Interviewer: Which surface of the target does this binder cover?

Designer: On bacterial aspartate 1-decarboxylase, it covers a short helix with exposed leucines, the neighbouring loops, and strands bearing charged side chains.

Interviewer: Here is the target sequence: MTEATRLFMYGKIHRATVTGADVDYVGSITVDPLLLAAAGIYPHTMVDVVNVTSGERIQTYVIEGPAGGGDICLNGAAAHKFRAGDLAIIMAYEQVPLSQLPGRVSRAVHVDGRNRLVFVDKHVTPSLDDLGRNSRLGEKYRSVPEAEKA

And the starting minibinder, 85 residues long: SDEEVKQRILELGRGEKSSNPQYTIPFYIALLEEDEDEEVIKMMVEILKKAGYDASEPEGMTKEELKEALEELLEELDEEEEEKQ

Folding the sequences together gives this model.
Amino acid sequence: MTEATRLFMYGKIHRATVTGADVDYVGSITVDPLLLAAAGIYPHTMVDVVNVTSGERIQTYVIEGPAGGGDICLNGAAAHKFRAGDLAIIMAYEQVPLSQLPGRVSRAVHVDGRNRLVFVDKHVTPSLDDLGRNSRLGEKYRSVPEAEKA
Amino acid sequence: SDEEVKQRILELGRGEKSSNPQYTIPFYIALLEEDEDEEVIKMMVEILKKAGYDASEPEGMTKEELKEALEELLEELDEEEEEKQ
Repeated sequence: MTEATRLFMYGKIHRATVTGADVDYVGSITVDPLLLAAAGIYPHTMVDVVNVTSGERIQTYVIEGPAGGGDICLNGAAAHKFRAGDLAIIMAYEQVPLSQLPGRVSRAVHVDGRNRLVFVDKHVTPSLDDLGRNSRLGEKYRSVPEAEKA
Repeated sequence: SDEEVKQRILELGRGEKSSNPQYTIPFYIALLEEDEDEEVIKMMVEILKKAGYDASEPEGMTKEELKEALEELLEELDEEEEEKQ
């Protein structure tokens, strides 16, 4: 018997500027390896890519462009869903056993309009107990206290 | 791991074809803010020396001074590129 697993988003590149779209090339997304490294994403692994303007979502594999070139290029059929200048979110997932989720780190890479690093957010996955102490989950659904209803 | 990420960024920054300081400086600043790593400092010092700082000046800088000097250099590089366009 195997432990239950969940897809965990371990790394993303948030709102990067698409620099090119090449319909006639092999299906992939070309990404600056500096950004991949900061997000913990290995080349040749699968990512989801969302077009922020259109809401389109595709899945493809990553290849490296020149380091420090700032390239974000959609290749193959995916190129129909993106244009240079569009903002994209590139997200990587991994299958994680439930027991390994608490404390697991997710990295969000934030970039400027030239796809240069601005900062990396590191998010530590809380335990279910920690959600009660360290999150704002309950504040959205907090009912009005009984004394105020009177 | 954070160490694997740091080592990969340092490796990419040493690459001759792709070590554009306009793209690597932000990574070195971010890495230095997390940990005062000697190799990160060495890369930052090398960038400043190549940009014309006196040989001993960058080696005497604090973390904050290195960050500020590189941010100013980045602004200069951005301005030079804009003037050519």

How do they meet?

Designer: The binder's Leu12, Pro26 and Phe27 cover nonpolar patches, its Tyr23 lies against the target's loops, and salt bridges flank them. All structures and binding effects here are computed, not measured. Each round mutates the best binder so far, the working design, and is compared with it.

Interviewer: True or false: F27Y with E81V changes binding very little.

Designer: False; predicted binding deteriorates sharply, and the pair is dropped. Binder Phe27 sits against target Leu34, Leu35, Ala38 and Leu117, a greasy pocket that may not suit a hydroxyl. Valine also cannot keep binder Glu81's salt bridge to target Arg114. No reliable pose emerges to separate these effects.

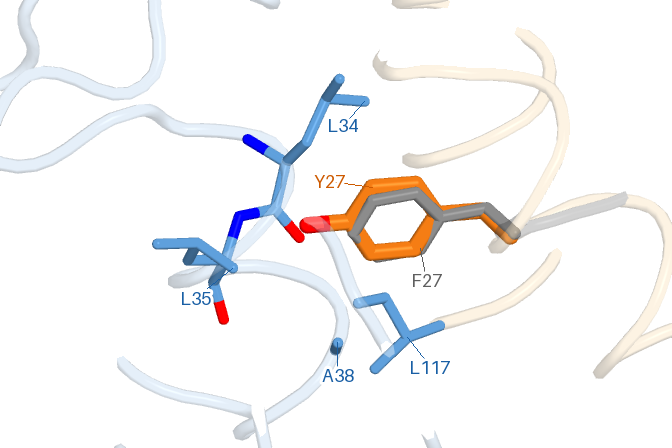
F27Y near target Leu34, Leu35, Ala38 and Leu117, with the old side chain gray, the new one orange and target residues blue. Throughout, dashed lines are the polar contacts of just the one model drawn; a bond that most other predictions lack is treated as absent in the text.

Interviewer: Do R8K and E34N make the binder stick better?

Designer: No, they are predicted to make binding much worse, so neither stays. Binder Arg8 pairs with target Glu64, and binder Glu34 with target Lys122. Lysine keeps the charge with less reach, while asparagine loses it. Both bridges may suffer, though the model finds no convincing placement.

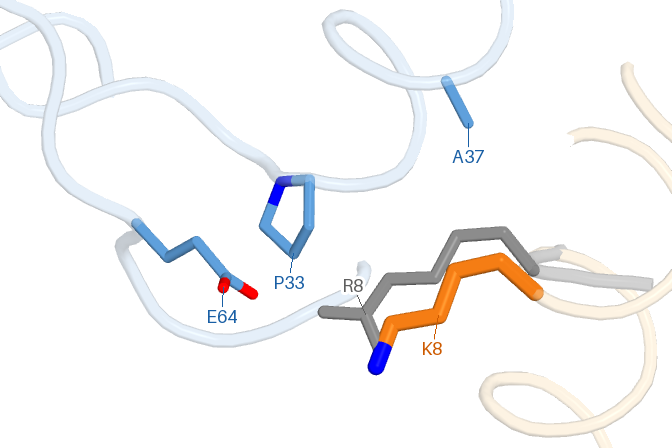
R8K beside target Pro33, Ala37 and Glu64.

Interviewer: Estimate whether R8Y with Y23E improves, impairs or maintains binding.

Designer: It likely impairs it severely, and is discarded. Binder Arg8 loses its charge, and binder Tyr23 loses the ring that lies on target Gly68, Gly69, Gly70 and Arg116 and hydrogen-bonds to the Arg114 backbone. Either loss could matter; the new pose is too uncertain to say.

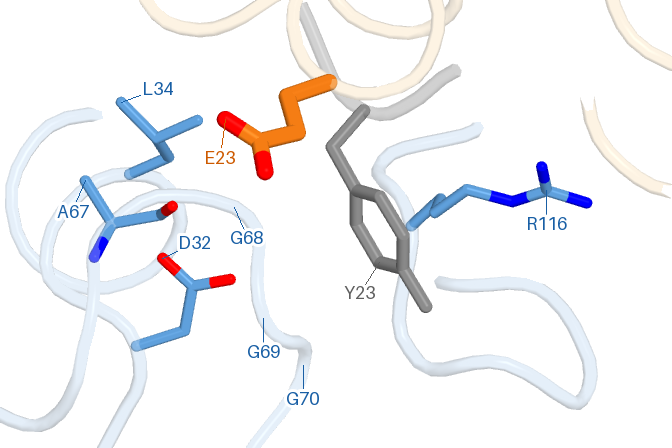
Y23E by target Gly68, Gly69, Gly70 and Arg116.

Interviewer: Suppose S18A and I41V were present. Would this be a poorer binder?

Designer: No, about as good in the prediction, so the starting design stays. Binder Ser18 only grazes the target loop, while alanine rests on target Ala67, apparently for little gain. Binder position 41, in the third helix, makes no lasting target contact with either side chain.

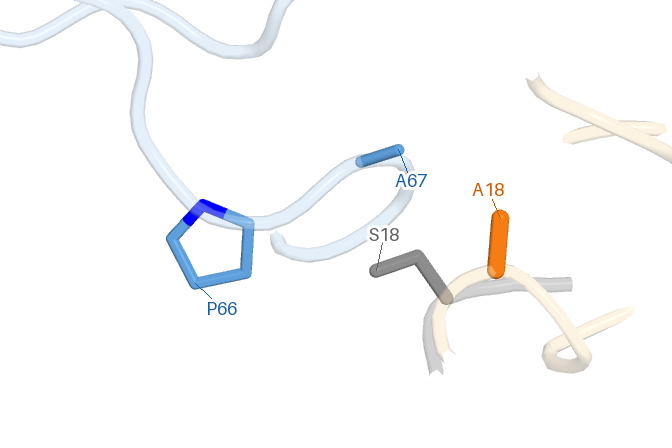
S18A next to target Pro66 and Ala67.

Interviewer: True or false: S18P and P26L leave binding much as it is.

Designer: False; computed binding falls steeply, and both are rejected. Binder Pro26, in the second helix, rests on target Leu117. Leucine there could crowd the contact, or proline at binder position 18 could distort its loop. Without a dependable pose, these remain guesses.

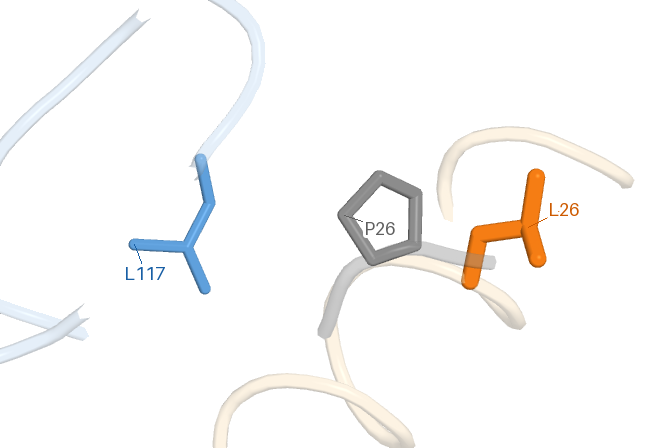
P26L opposite target Leu117.

Interviewer: Would E34H with L74F tighten binding?

Designer: No, the model expects far weaker binding, so we move on without them. Mostly neutral histidine is a poor substitute for binder Glu34 opposite target Lys122. Phenylalanine adds bulk where binder Leu74 just brushes target Arg116. The complex is too uncertain to apportion blame.

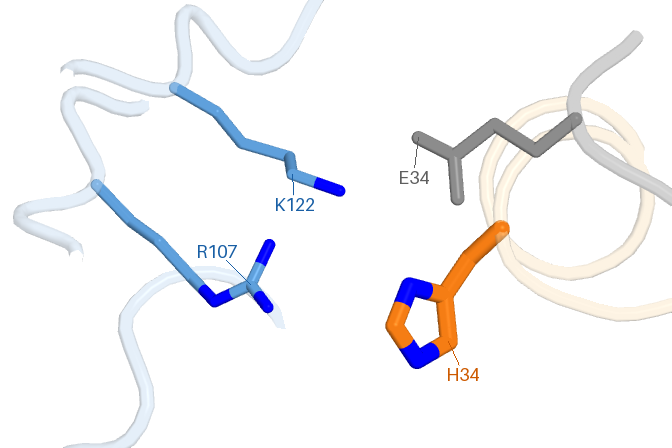
E34H near target Arg107 and Lys122.

Interviewer: What is your estimate for V5I with E38P?

Designer: It likely improves binding, and becomes the working design. In the binder's first helix, Ile5 leans on target Arg107 as valine did, perhaps covering more of its nonpolar stem. Binder position 38 stays clear of the target, though proline might steady the start of the third helix. The contacts don't reveal which helps.

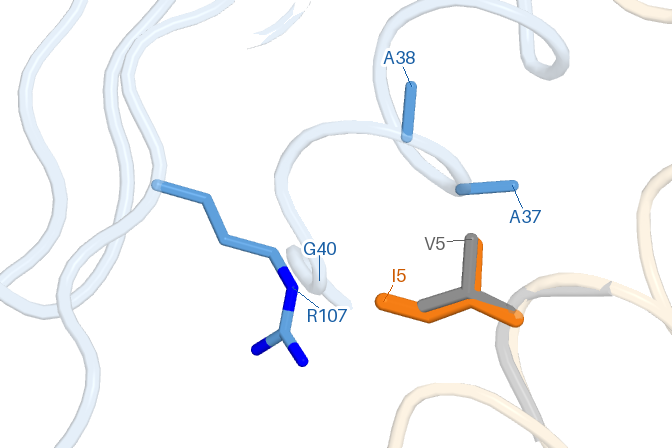
V5I among target Ala37, Ala38, Gly40 and Arg107.

Interviewer: Suppose we add S18G and F27L. Would binding suffer?

Designer: No, it is predicted to be about as good, and the working design stands. Binder Gly18 loosens contact with target Ala67. Binder Leu27 keeps target Leu34 and Leu117 but gives up Leu35 and Ala38. Meanwhile binder Ile5 reaches target Gly40 and binder Thr24 reaches target Leu34, which may compensate.

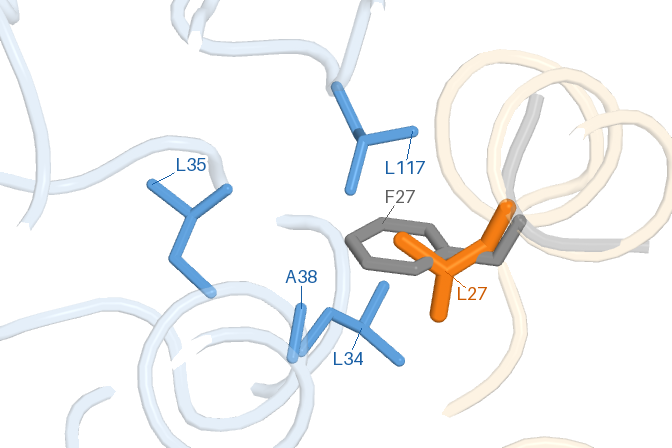
F27L facing target Leu34, Leu35, Ala38 and Leu117.

Interviewer: True or false: I5F with Y23S makes little difference.

Designer: False; modelled binding deteriorates greatly, and neither is kept. Binder Phe5 leaves target Arg107 for Ala37, Gly40 and Tyr42. Binder Ser23 touches only target Gly68, hydrogen-bonding to its backbone, where tyrosine also reached Gly69, Gly70, Arg114 and Arg116. Glycine-rich loops expose flat backbone that a ring can cover and serine probably cannot.

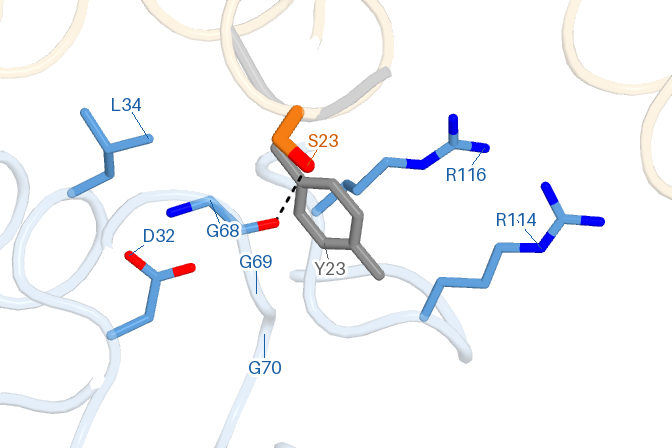
Y23S by target Gly68, Gly69, Gly70, Arg114 and Arg116.

Interviewer: Do I5M and F27I strengthen the interaction?

Designer: No, predicted binding stays roughly where it was, so they aren't adopted. Binder Ile27 holds target Leu34 and Leu117, as leucine did. Binder Met5 trades target Arg107 for Ala37, Gly40 and Tyr42. Phenylalanine made that same trade, which hints that Y23S was the costlier mutation in the previous round.

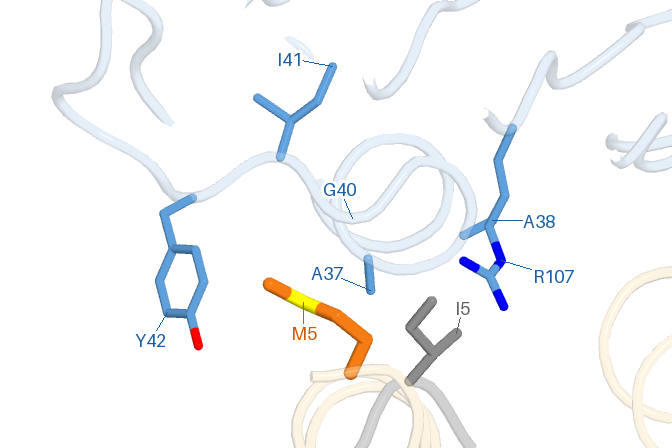
I5M near target Ala37, Gly40, Tyr42 and Arg107.

Interviewer: Would you expect E16V with A30Y to improve, impair or maintain binding?

Designer: It likely improves it, and both join the working design. Binder Glu16 had no stable partner, whereas valine settles on target Ala67. Binder Ala30 scarcely reached target Leu117; tyrosine covers it and Val120. Binder Ile9 also gains target Ala38, though binder Tyr23 loses target Gly69. Both mutations plausibly bury more nonpolar surface, so they share the credit.

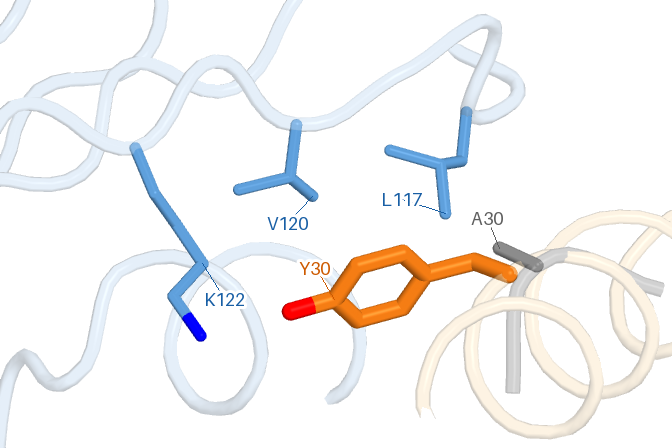
A30Y beside target Leu117, Val120 and Lys122.

Interviewer: With P26S and E83K, would it become a poorer binder?

Designer: Yes, a poorer one by prediction, so both are left out. Binder Ser26 still touches target Leu117 and adds a hydrogen bond to its backbone, while binder Tyr30 gains one to target Arg107. Binder position 83 stays off the target. The contacts don't explain the decline; losing proline's rigidity or adding positive charge might.

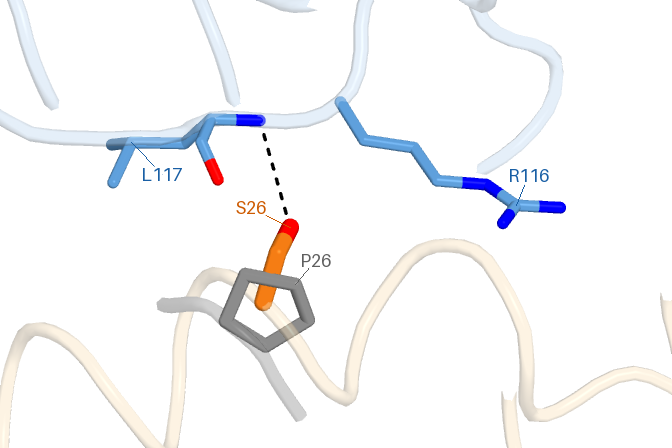
P26S next to target Arg116 and Leu117.

Interviewer: True or false: Y23E and F27M hardly alter binding.

Designer: False; the computed loss is large, and they are discarded. Binder Glu23 keeps only target Gly68, losing Gly70, Arg116 and the hydrogen bond tyrosine now makes to the Asn115 backbone. Binder Met27 keeps only target Leu34. Binder Arg8 also parts from target Glu64, and binder Pro26 from target Leu117. Removing both rings seems to loosen the interface widely.

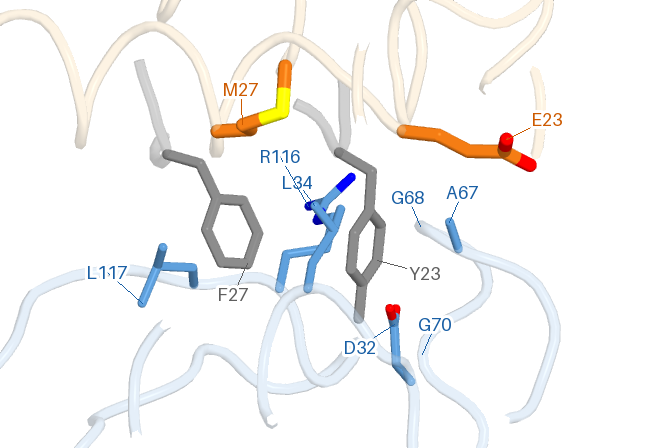
Y23E and F27M near target Leu34, Gly68, Gly70, Arg116 and Leu117.

Interviewer: Does G13Y with D78E give a better grip?

Designer: No, predicted binding is much worse, and the working design stays. Binder Gly13 skimmed target Leu34; tyrosine presses on Leu34 and Ala37, and the pose shifts, perhaps to make room. Binder Asp78, in the fifth helix, bridged target Arg114 and Arg116, but glutamate merely grazes Arg116 despite its identical charge. Binder Arg8 loses its bridge too.

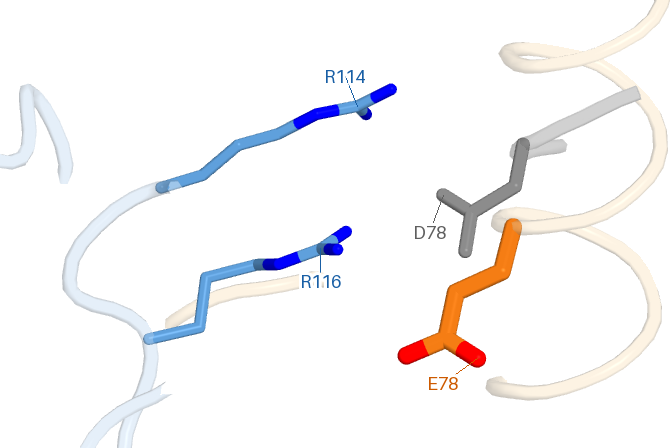
D78E opposite target Arg114 and Arg116.

Interviewer: Estimate the effect of F27W with Y30T.

Designer: It likely impairs binding heavily, so neither is retained. Binder Trp27 is larger than phenylalanine yet loses target Leu35, suggesting a poorer fit. Binder Thr30 hardly reaches target Leu117 and abandons Val120, undoing the coverage tyrosine supplied.

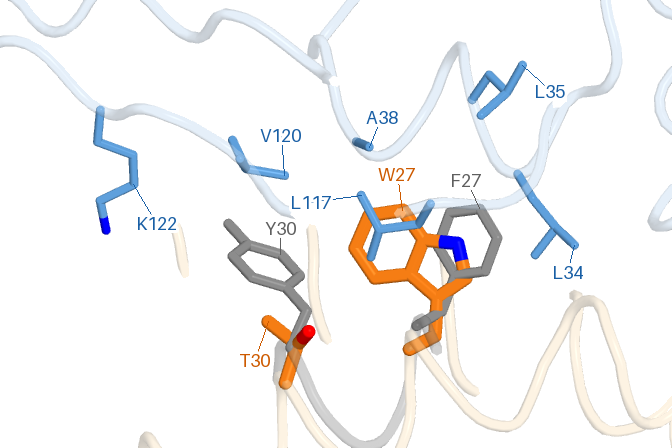
F27W and Y30T by target Leu34, Leu35, Ala38, Leu117 and Val120.

Interviewer: Suppose Q22A and L74M were present. Would binding be poorer?

Designer: No, it is predicted to be better, and both enter the working design. Binder position 22, in a loop, goes from brushing target Arg114 and Arg116 to brushing only Arg116. Binder Met74 touches that arginine as lightly as leucine did. These faint contacts don't account for the gain.

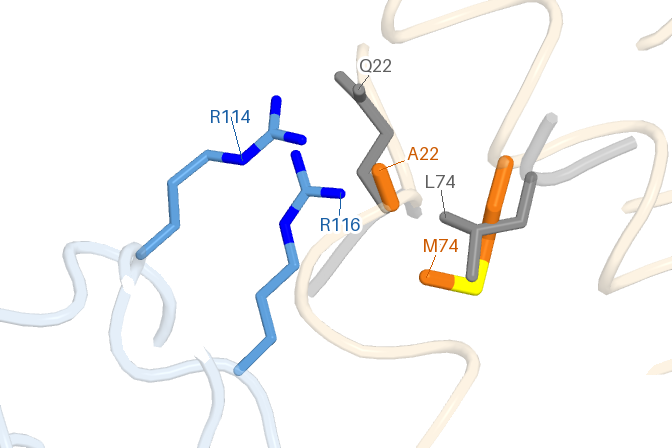
Q22A and L74M near target Arg114 and Arg116.

Interviewer: True or false: G13K with F27W has little effect.

Designer: False; modelled binding deteriorates drastically, and the pair is dropped. Lysine at binder position 13 puts a long, charged chain beside target Leu34, and tryptophan may overfill binder Phe27's pocket. No trustworthy pose forms, so either could be responsible.

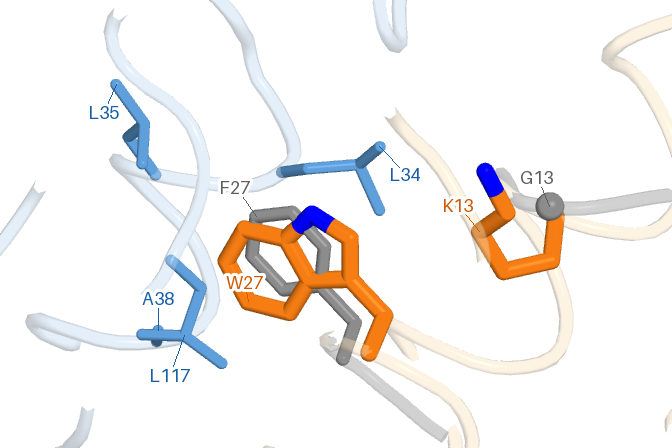
F27W and G13K around target Leu34, Leu35, Ala38 and Leu117.

Interviewer: Do S1D and D2W make it stick better?

Designer: No, computed binding stays about level, and they aren't carried forward. Tryptophan forfeits binder Asp2's salt bridges to target Arg107 and Lys122. But binder Asp1 bridges Arg107, which serine only grazed, and binder Glu4 hydrogen-bonds to target Tyr42. The relocated charge may offset the loss.

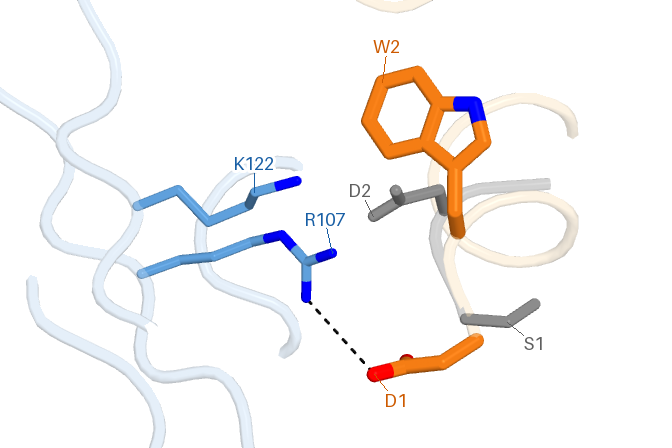
D2W and S1D beside target Arg107 and Lys122.

Interviewer: Does I5F with L12K improve, impair or maintain binding?

Designer: It likely impairs it greatly, so the working design holds. Binder Phe5 keeps target Arg107 and adds Ala38 and Gly40. Binder Lys12 leaves leucine's place on target Pro33 and Leu34 for Ala37 and a salt bridge to Glu64, both of which binder Arg8 loses. Uncovering a nonpolar patch just to swap bridging partners looks costly, though phenylalanine may contribute.

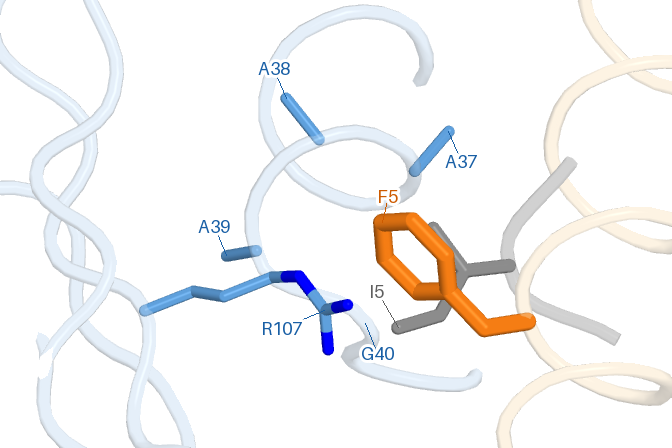
I5F near target Ala38, Gly40 and Arg107, with the old binder laid onto the new pose.

Interviewer: Which design comes out best overall?

Designer: The one carrying V5I, E16V, Q22A, A30Y, E38P and L74M. It is predicted to bind far better than the start, with a confidently modelled interface. Its sequence is: SDEEIKQRILELGRGVKSSNPAYTIPFYIYLLEEDEDPEVIKMMVEILKKAGYDASEPEGMTKEELKEALEELMEELDEEEEEKQ

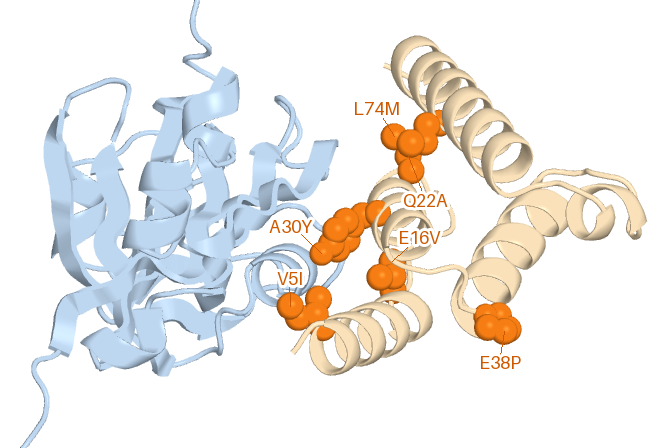
The whole final complex, with the target pale blue, the binder pale orange and side chains that differ from the start as orange spheres.

Interviewer: So what does this target want from a binder?

Designer: The predictions favor a nonpolar centre with charged edges, although paired mutations leave individual contributions uncertain. Binder Phe27 fills the pocket between target Leu34 and Leu117, with leucine and isoleucine apparently tolerated. Binder Tyr23 spreads over the target's loops and hydrogen-bonds to their backbone. Around them, the binder's Ile5, Ile9, Leu12, Val16, Pro26 and Tyr30 extend the packing.

At the edges, the models favor acidic binder residues at positions 2, 34 and 78, facing target Arg107, Lys122, Arg114 and Arg116, although the first can apparently move to position 1. Binder Arg8 suits target Glu64.

They argue against small or charged replacements for the binder's Tyr23, bulk at its Gly13, charge at its Leu12, and anything larger than phenylalanine at position 27. Even charge-preserving swaps at binder positions 8 and 78 appear only in designs predicted to bind worse, so reach may matter as well as charge.